Client: The target is an ArsR family transcriptional regulator from Pseudomonadota, with this sequence: MDIDRLLPPESAAQAFAALGSEPRLEVIRALVRAGPEGLPVGALQERLGIAASTLSHHLRFLAAADLLSQERQGRSLICRARFANIEALAHFLHAECCADAAGQAHEAHSGCGASPSLPVSPVSKETAR

The starting minibinder is: DDEDEDGMTDDEFIAALAAHAPVMLIRVMALMLMYLKKMISKLRASGKDKKALRMVEKMFRKIRRANKRFFRRWMREQQ

Predicted starting complex, target first:
């Protein structure tokens, strides 16, 4: 069996590899907390307290997974979380996890039990003509 | 082999992550583990793809370990 059939598209598979690292999770957390403006790489390094070469390696890995971007502005390199891509990954995973799940966590109305098929269809508002 | 570190089963850890699902990154972490756990269940039920099962189990363990370290640190910071 081909593992690619069991996992999301290659970009999302790279996200699994990237987020399977605690230091890389800390990088993403710092950028998410910084918001849409992101952080210069020097400020990010200072917040994380890690060597520059180690941070550069993590940033390259995360950028390859499309979880962050790096943009040069003058002599500064600005790192930003790619919020839309992180949300797209969450949506894909939620749909895959909830295709046939019977058990829900604490959020039954928004959890896997809500299921992909029915936004609201009991006697259905959509057919309330 | 992760159960001795803190005595938490995989189901308990995933539930703890899911309880914090509104936090964007924590939500992704829970969903990644749920997805892989579902794939492991399907592969075991089929009984035919031992190589694929081992690969997915290895990926699950790696992601679980990284997420446990991250989540424990995050929880300490939230106190």
């Amino acid at each position: 069996m081909d593992i690619d059939r069991l996992l999301p598209p290659e970009s999302a598979a790279q996200a699994f590899a990237a987020l399977g690292s605690e230091p890389r999770l800390e990088v993403i957390r710092a950028l998410v907390r910084a918001g849409p403006e992101g952080l210069p790489v020097g400020a990010l390094q200072e917040r994380l307290g890690i060597a520059a070469s180690t941070l550069s390696h993590h940033l390259r890995f995360l950028a390859a997974a499309d979880l962050l971007s790096q943009e040069r502005q003058g002599r500064s390199l600005i790192c930003r979380a790619r919020f839309a891509n992180i949300e797209a990954l969450a949506h894909f995973l939620h749909a895959e996890c909830c295709a046939d799940a019977a058990g829900q966590a604490h959020e039954a109305h928004s959890g896997c039990g809500a299921s992909p098929s029915l936004p609201v269809s009991p006697v259905s508002k959509e057919t309330a003509r | 082999d992760d159960e001795d570190e803190d005595g938490m089963t995989d189901d308990e850890f995933i539930a703890a992550l899911a309880a914090h699902a509104p936090v964007m990154l924590i939500r992704v972490m829970a969903l990644m583990l749920m997805y892989l756990k579902k794939m492991i269940s399907k592969l075991r039920a089929s009984g035919k793809d031992k190589k694929a099962l081992r690969m997915v189990e290895k990926m699950f363990r790696k992601i679980r370990r990284a997420n446990k370290r991250f989540f424990r640190r995050w929880m300490r910071e939230q106190q």

Consultant: Every structure and binding outcome here comes from computation, not experiment.

Client: The first mutant combines Asp49→Asn, Lys62→Met and Glu77→Asp in the binder. Loop residue Asp49 has no stable target contact. In helix 3, Lys62 grazes target Gly20 and Glu77 forms a salt bridge with target Arg29. What happens?

Consultant: The set is predicted to be strongly deleterious and is dropped. No reliable bound arrangement emerges. The shorter aspartate may reach Arg29 poorly, but the three effects cannot be separated.

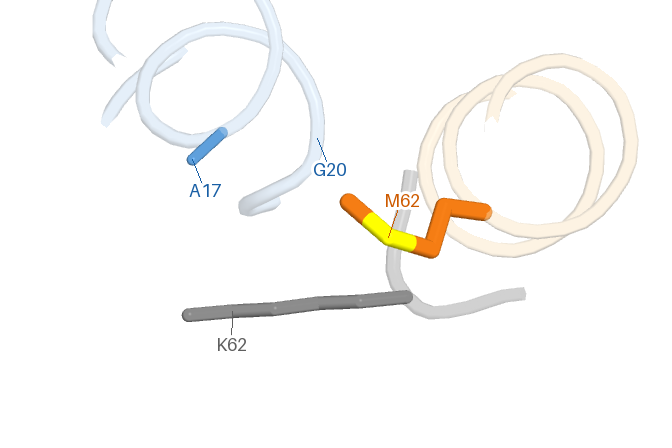
Lys62→Met is shown near target Ala17 and Gly20, with the old side chain gray, the new one orange and target residues blue. The close-ups each come from a single predicted structure, whose polar contacts are dashed; only those that persist from model to model count as bonds in the text.

Client: What about Val23→Asp, at a loop position with no lasting target contact?

Consultant: It is predicted to improve binding and becomes the running best. The aspartate makes no steady contact either, so the contacts leave the gain unexplained.

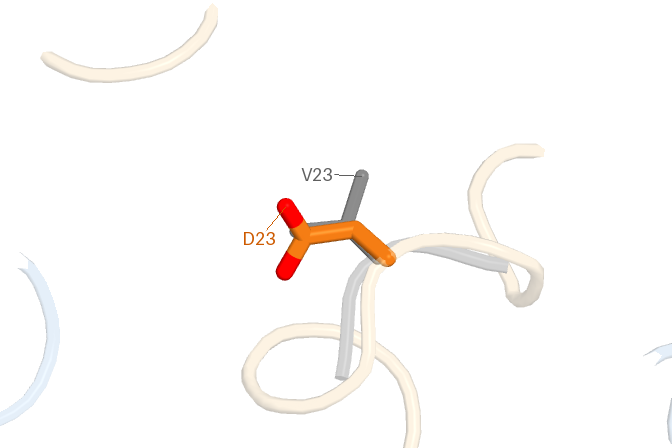
Val23→Asp is shown with no target residue near enough to draw.

Client: Binder Leu31, in helix 2, rests against target Ala90, Leu93 and His94. How does Leu31→Trp fare?

Consultant: The mutation is predicted to impair binding, so leucine stays. Tryptophan meets the same residues, but the binder shifts, bringing its Tyr35 against target Pro8 and its Met39 against target Leu6. The bulky ring probably fits only by displacing the helix.

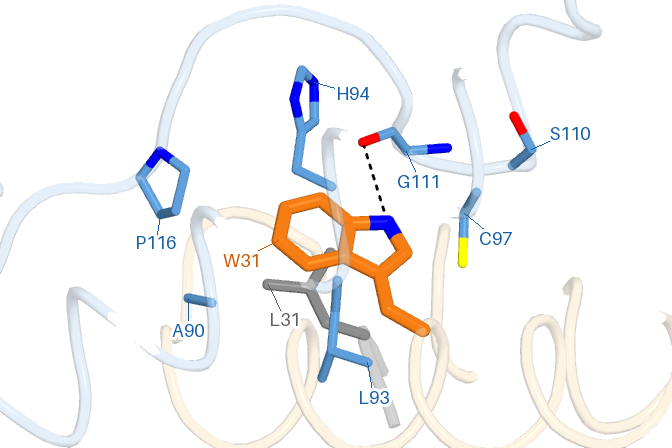
Leu31→Trp is shown with target residues including Ala90, Leu93, His94 and Cys97.

Client: And Ala66→Ser? This helix 3 alanine sits against target Gly20 and Ser21.

Consultant: It is predicted to be neutral and is not kept. Serine retains both contacts and adds target Glu22. It seems small enough to fit without offering a clear advantage.

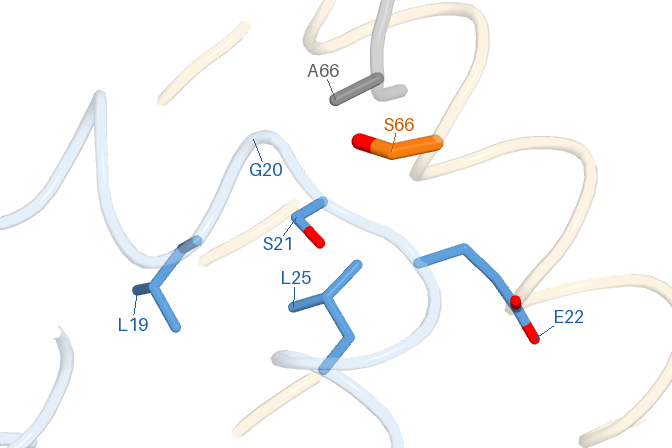
Ala66→Ser is shown beside target Leu19, Gly20, Ser21, Glu22 and Leu25.

Client: Suppose Ala66→Ser comes with Ser46→Phe in helix 2 and Ala52→Arg in helix 3. Neither Ser46 nor Ala52 consistently touches the target.

Consultant: Together they are predicted to be beneficial, and all three enter the running best. Binder Ser66 again meets target Gly20, Ser21 and Glu22, and binder Lys42 gains a salt bridge to target Asp100. Since the serine alone changes little, the other mutations probably contribute, though neither makes a stable target contact in this mutant.

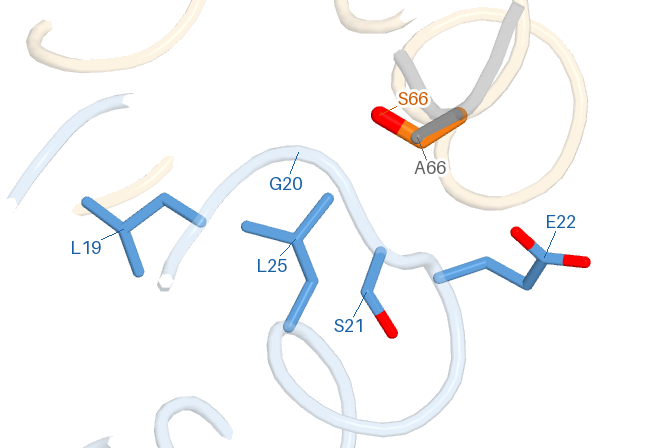
Ala66→Ser, one of the three mutations, is shown with target Leu19 through Glu22 and Leu25.

Client: Next come Ala21→Trp, Ser66→Leu and Glu77→Gln together. Loop residue Ala21 has no regular partner, Ser66 lies against target Gly20, Ser21 and Glu22, and Glu77 pairs with target Arg29.

Consultant: This mutant is predicted to impair binding severely and is discarded. It cannot be placed on the target with confidence. Leucine may crowd a spot that accepts alanine and serine, and glutamine lacks the charge for a salt bridge, but no single mutation can be blamed.

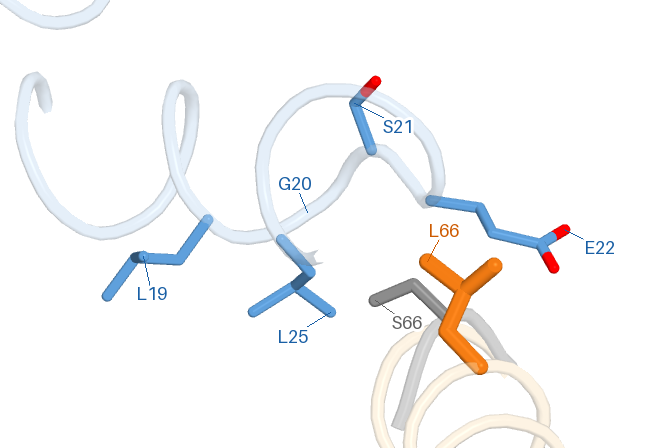
Ser66→Leu is shown next to target Leu19, Gly20, Ser21, Glu22 and Leu25.

Client: What does Phe70→His do? That helix 3 ring lies across target Leu25, Glu26 and Arg29.

Consultant: On its own it is predicted to be highly deleterious, so phenylalanine remains. The complex has no dependable geometry. Histidine is smaller and more polar, and likely a poor cover for the leucine and the hydrocarbon stems of the two charged residues.

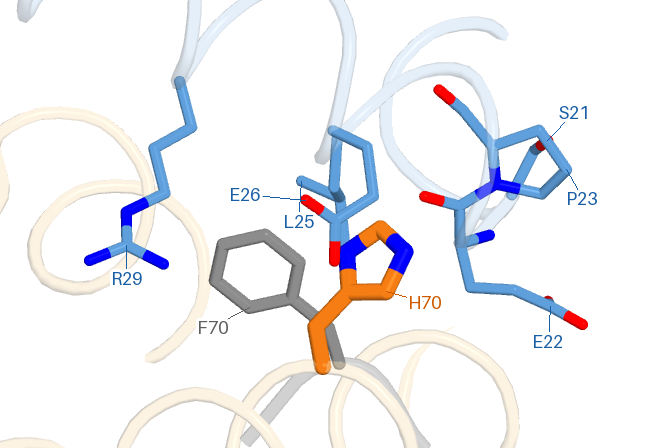
Phe70→His, overlaid on the earlier design's pose, is shown with target residues including Leu25, Glu26 and Arg29.

Client: Binder Met24, early in helix 2, nestles against target Phe83, Ile86 and Glu87. What about Met24→His?

Consultant: Binding is predicted to be greatly impaired, and methionine is retained. Histidine loses Phe83 and Ile86 and only brushes Glu87. A flexible, nonpolar chain can presumably follow this greasy patch where a rigid, polar ring cannot.

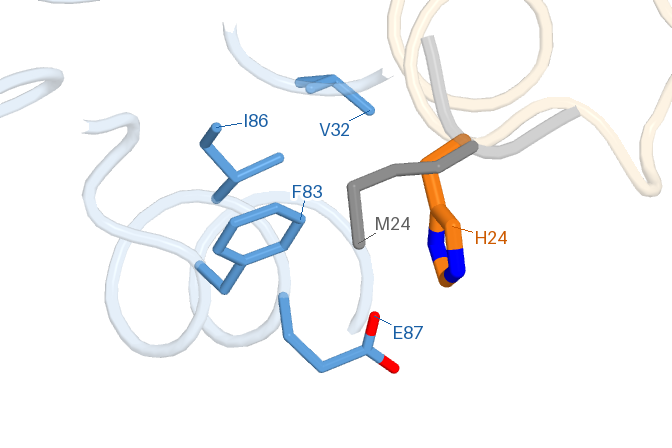
Met24→His is shown with target Val32, Phe83, Ile86 and Glu87.

Client: How about Ala15→Arg in helix 1, where the alanine has no persistent target contact?

Consultant: That is predicted to be neutral, leaving the running best as it is. Arginine finds no steady partner either, which may be why its size and charge matter so little.

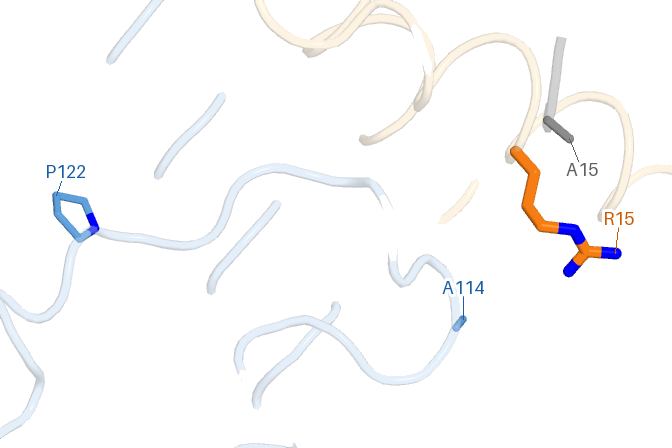
Ala15→Arg is shown with target Ala114 and Pro122.

Client: And Pro22→Gly? This binder loop residue also lacks a stable contact.

Consultant: The mutation is predicted to be beneficial and joins the running best. Glycine does not engage the target, and binder Lys38 loses its contact with target Cys97 and its salt bridge to target Asp100. The contacts do not explain the gain. Perhaps a more flexible loop lets helix 2 settle better.

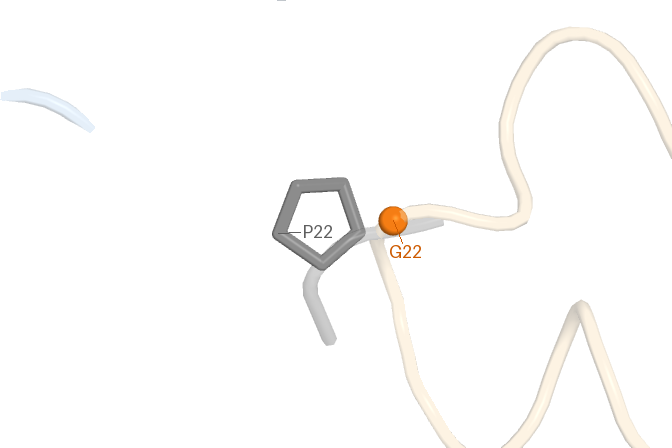
Pro22→Gly is shown with no target residue within drawing range.

Client: Consider Val28→Ala, Tyr35→Gly and Met39→Val together in helix 2. Val28 touches target Ala90, Tyr35 spans target Pro8, Phe16, Phe92, Leu93 and Glu96, and Met39 covers target Leu6, Leu7 and Pro8.

Consultant: The combination is predicted to be severely deleterious and goes no further. Ala28 only skims target Ile86 and Ala90, Gly35 scarcely reaches target Leu93 and Cys97, and Val39 keeps just Leu6. The binder shifts, and its Leu31, Met34 and Leu36 lose target Leu93, Cys97 and Phe16, respectively. Smaller side chains probably hollow out the hydrophobic interface, and glycine may weaken the helix, though each mutation's share is unknown.

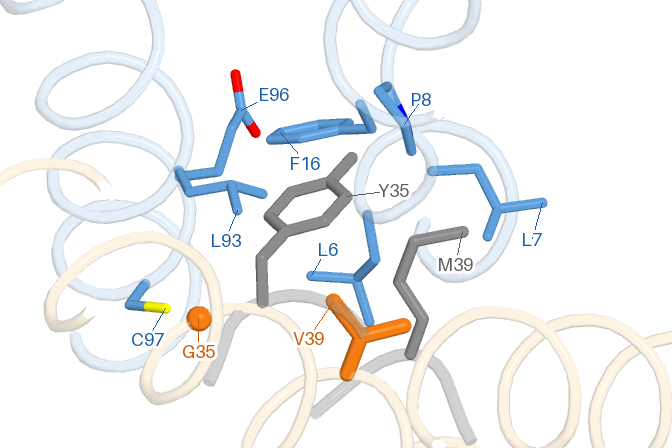
Tyr35→Gly and Met39→Val are shown with target residues including Leu6, Pro8, Phe16 and Leu93.

Client: Binder Trp74, in helix 3, leans on target Arg29. What comes of Trp74→Arg?

Consultant: It is predicted to impair binding sharply, so tryptophan stays. No trustworthy placement is found. An aromatic face can stack favorably with arginine, whereas a second positive charge would likely repel it.

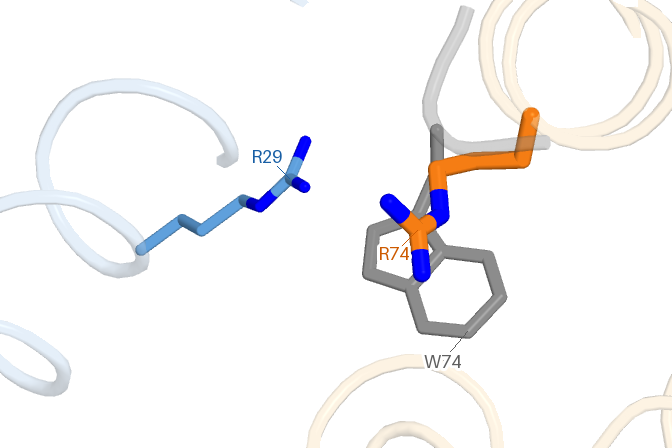
Trp74→Arg is shown beside target Arg29.

Client: What of Ala18→Tyr, at a helix 1 position with no consistent target contact?

Consultant: The effect is predicted to be neutral, and the mutation is left out. Tyrosine reaches target Gly111 and binder Lys38 regains target Cys97, while binder Tyr35 loses target Phe92. These changes may offset one another.

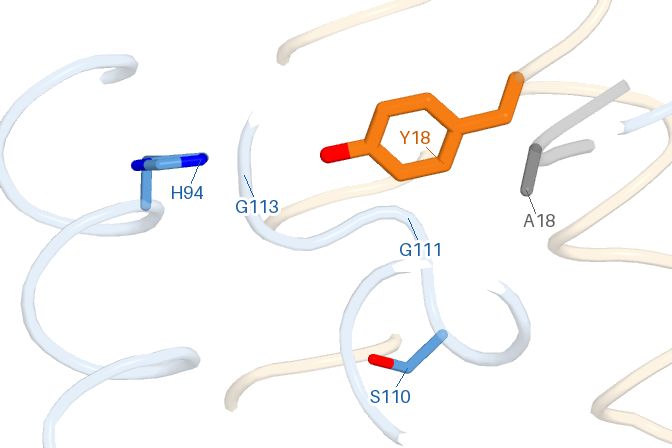
Ala18→Tyr is shown with target His94, Ser110, Gly111 and Gly113.

Client: Arg69→Glu reverses a charge in helix 3, where the arginine lies against target Glu22. How does that turn out?

Consultant: The reversal is predicted to be neutral and is not adopted. Glutamate still touches Glu22, placing like charges close together. Binder Lys38 and Glu77 gain salt bridges to target Asp100 and Arg33, respectively, while binder Tyr35 loses target Phe92. The new pairs might compensate for the repulsion.

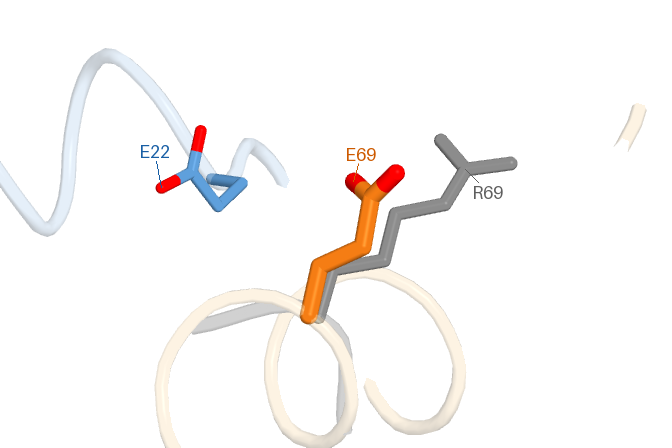
Arg69→Glu is shown next to target Glu22.

Client: Another mutant has Ala30→Ser in helix 2 with Arg54→Lys and Arg73→Lys in helix 3. Of the old residues, only Arg73 steadily engages the target, through salt bridges to its Glu22 and Glu26.

Consultant: These are predicted to be neutral as a group, so none carries forward. Lys73 keeps only the Glu22 bridge, and binder Lys38 pairs with target Asp100. Preserving the positive charges probably makes this a mild change.

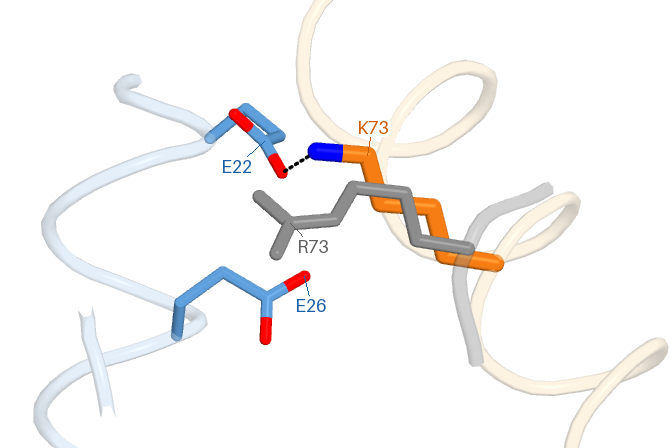
Arg73→Lys is shown with target Glu22 and Glu26.

Client: And Arg73→His alone, replacing that same partner of target Glu22 and Glu26?

Consultant: This too is predicted to be neutral, and the running best stands. Histidine hydrogen-bonds to Glu26, while binder Lys38 and Glu77 gain bridges to target Asp100 and Arg33. With arginine, lysine and histidine all tolerated, the double salt bridge appears dispensable.

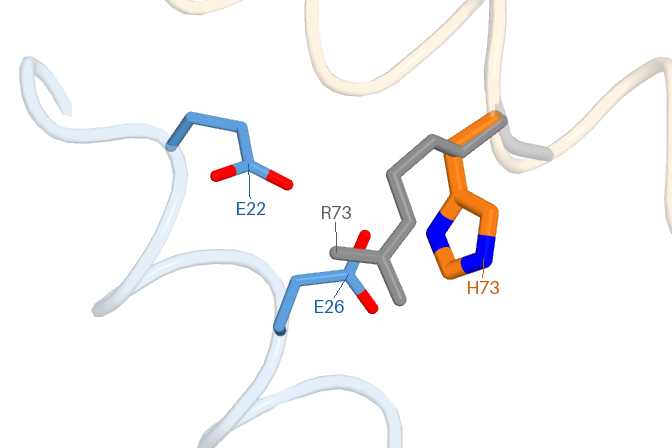
Arg73→His is shown beside target Glu22 and Glu26.

Client: Which design is best overall?

Consultant: The one carrying Pro22→Gly, Val23→Asp, Ser46→Phe, Ala52→Arg and Ala66→Ser. It is predicted to bind far better than the start, with a confidently modelled interface. Its sequence is: DDEDEDGMTDDEFIAALAAHAGDMLIRVMALMLMYLKKMISKLRAFGKDKKRLRMVEKMFRKIRRSNKRFFRRWMREQQ

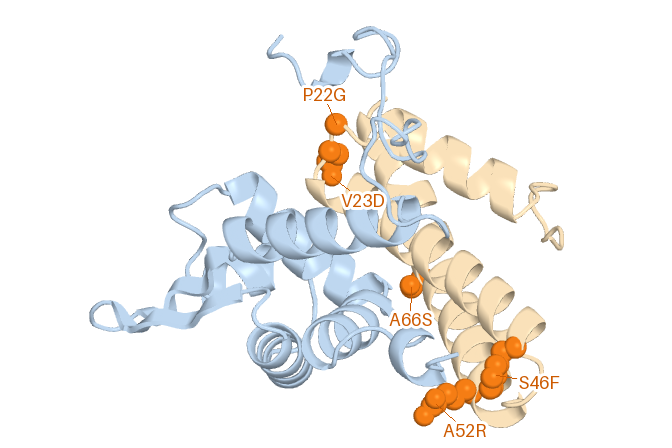
The whole final complex is shown with the target pale blue, the binder pale orange and side chains that differ from the start as orange spheres.

Client: So what does this target want from a binder?

Consultant: The predictions favor a full hydrophobic face on binder helix 2. That means flexible, nonpolar Met24 against target Phe83 and Ile86, aliphatic Val28 and Leu31 around target Ala90, Met32, Leu36 and aromatic Tyr35 around target Phe16, and long Met39 over target Leu6 to Pro8. On helix 3, they favor aromatic Phe70 and Trp74 by target Arg29, and probably Glu77 as its charged partner and a small residue at position 66.

They also favor glycine and aspartate at binder loop positions 22 and 23, despite no steady target contact. In the final model, binder Phe46 touches target Met1 and Ile3, while binder Arg52 meets target Ile3 and Leu7 and pairs with target Asp4, though neither mutation is tested alone. Binder positions 15, 18, 69 and 73 tolerate the changes tried.

The predictions argue against histidine at binder position 24 or 70, tryptophan at 31, arginine at 74, and shrinking 28, 35 and 39 together.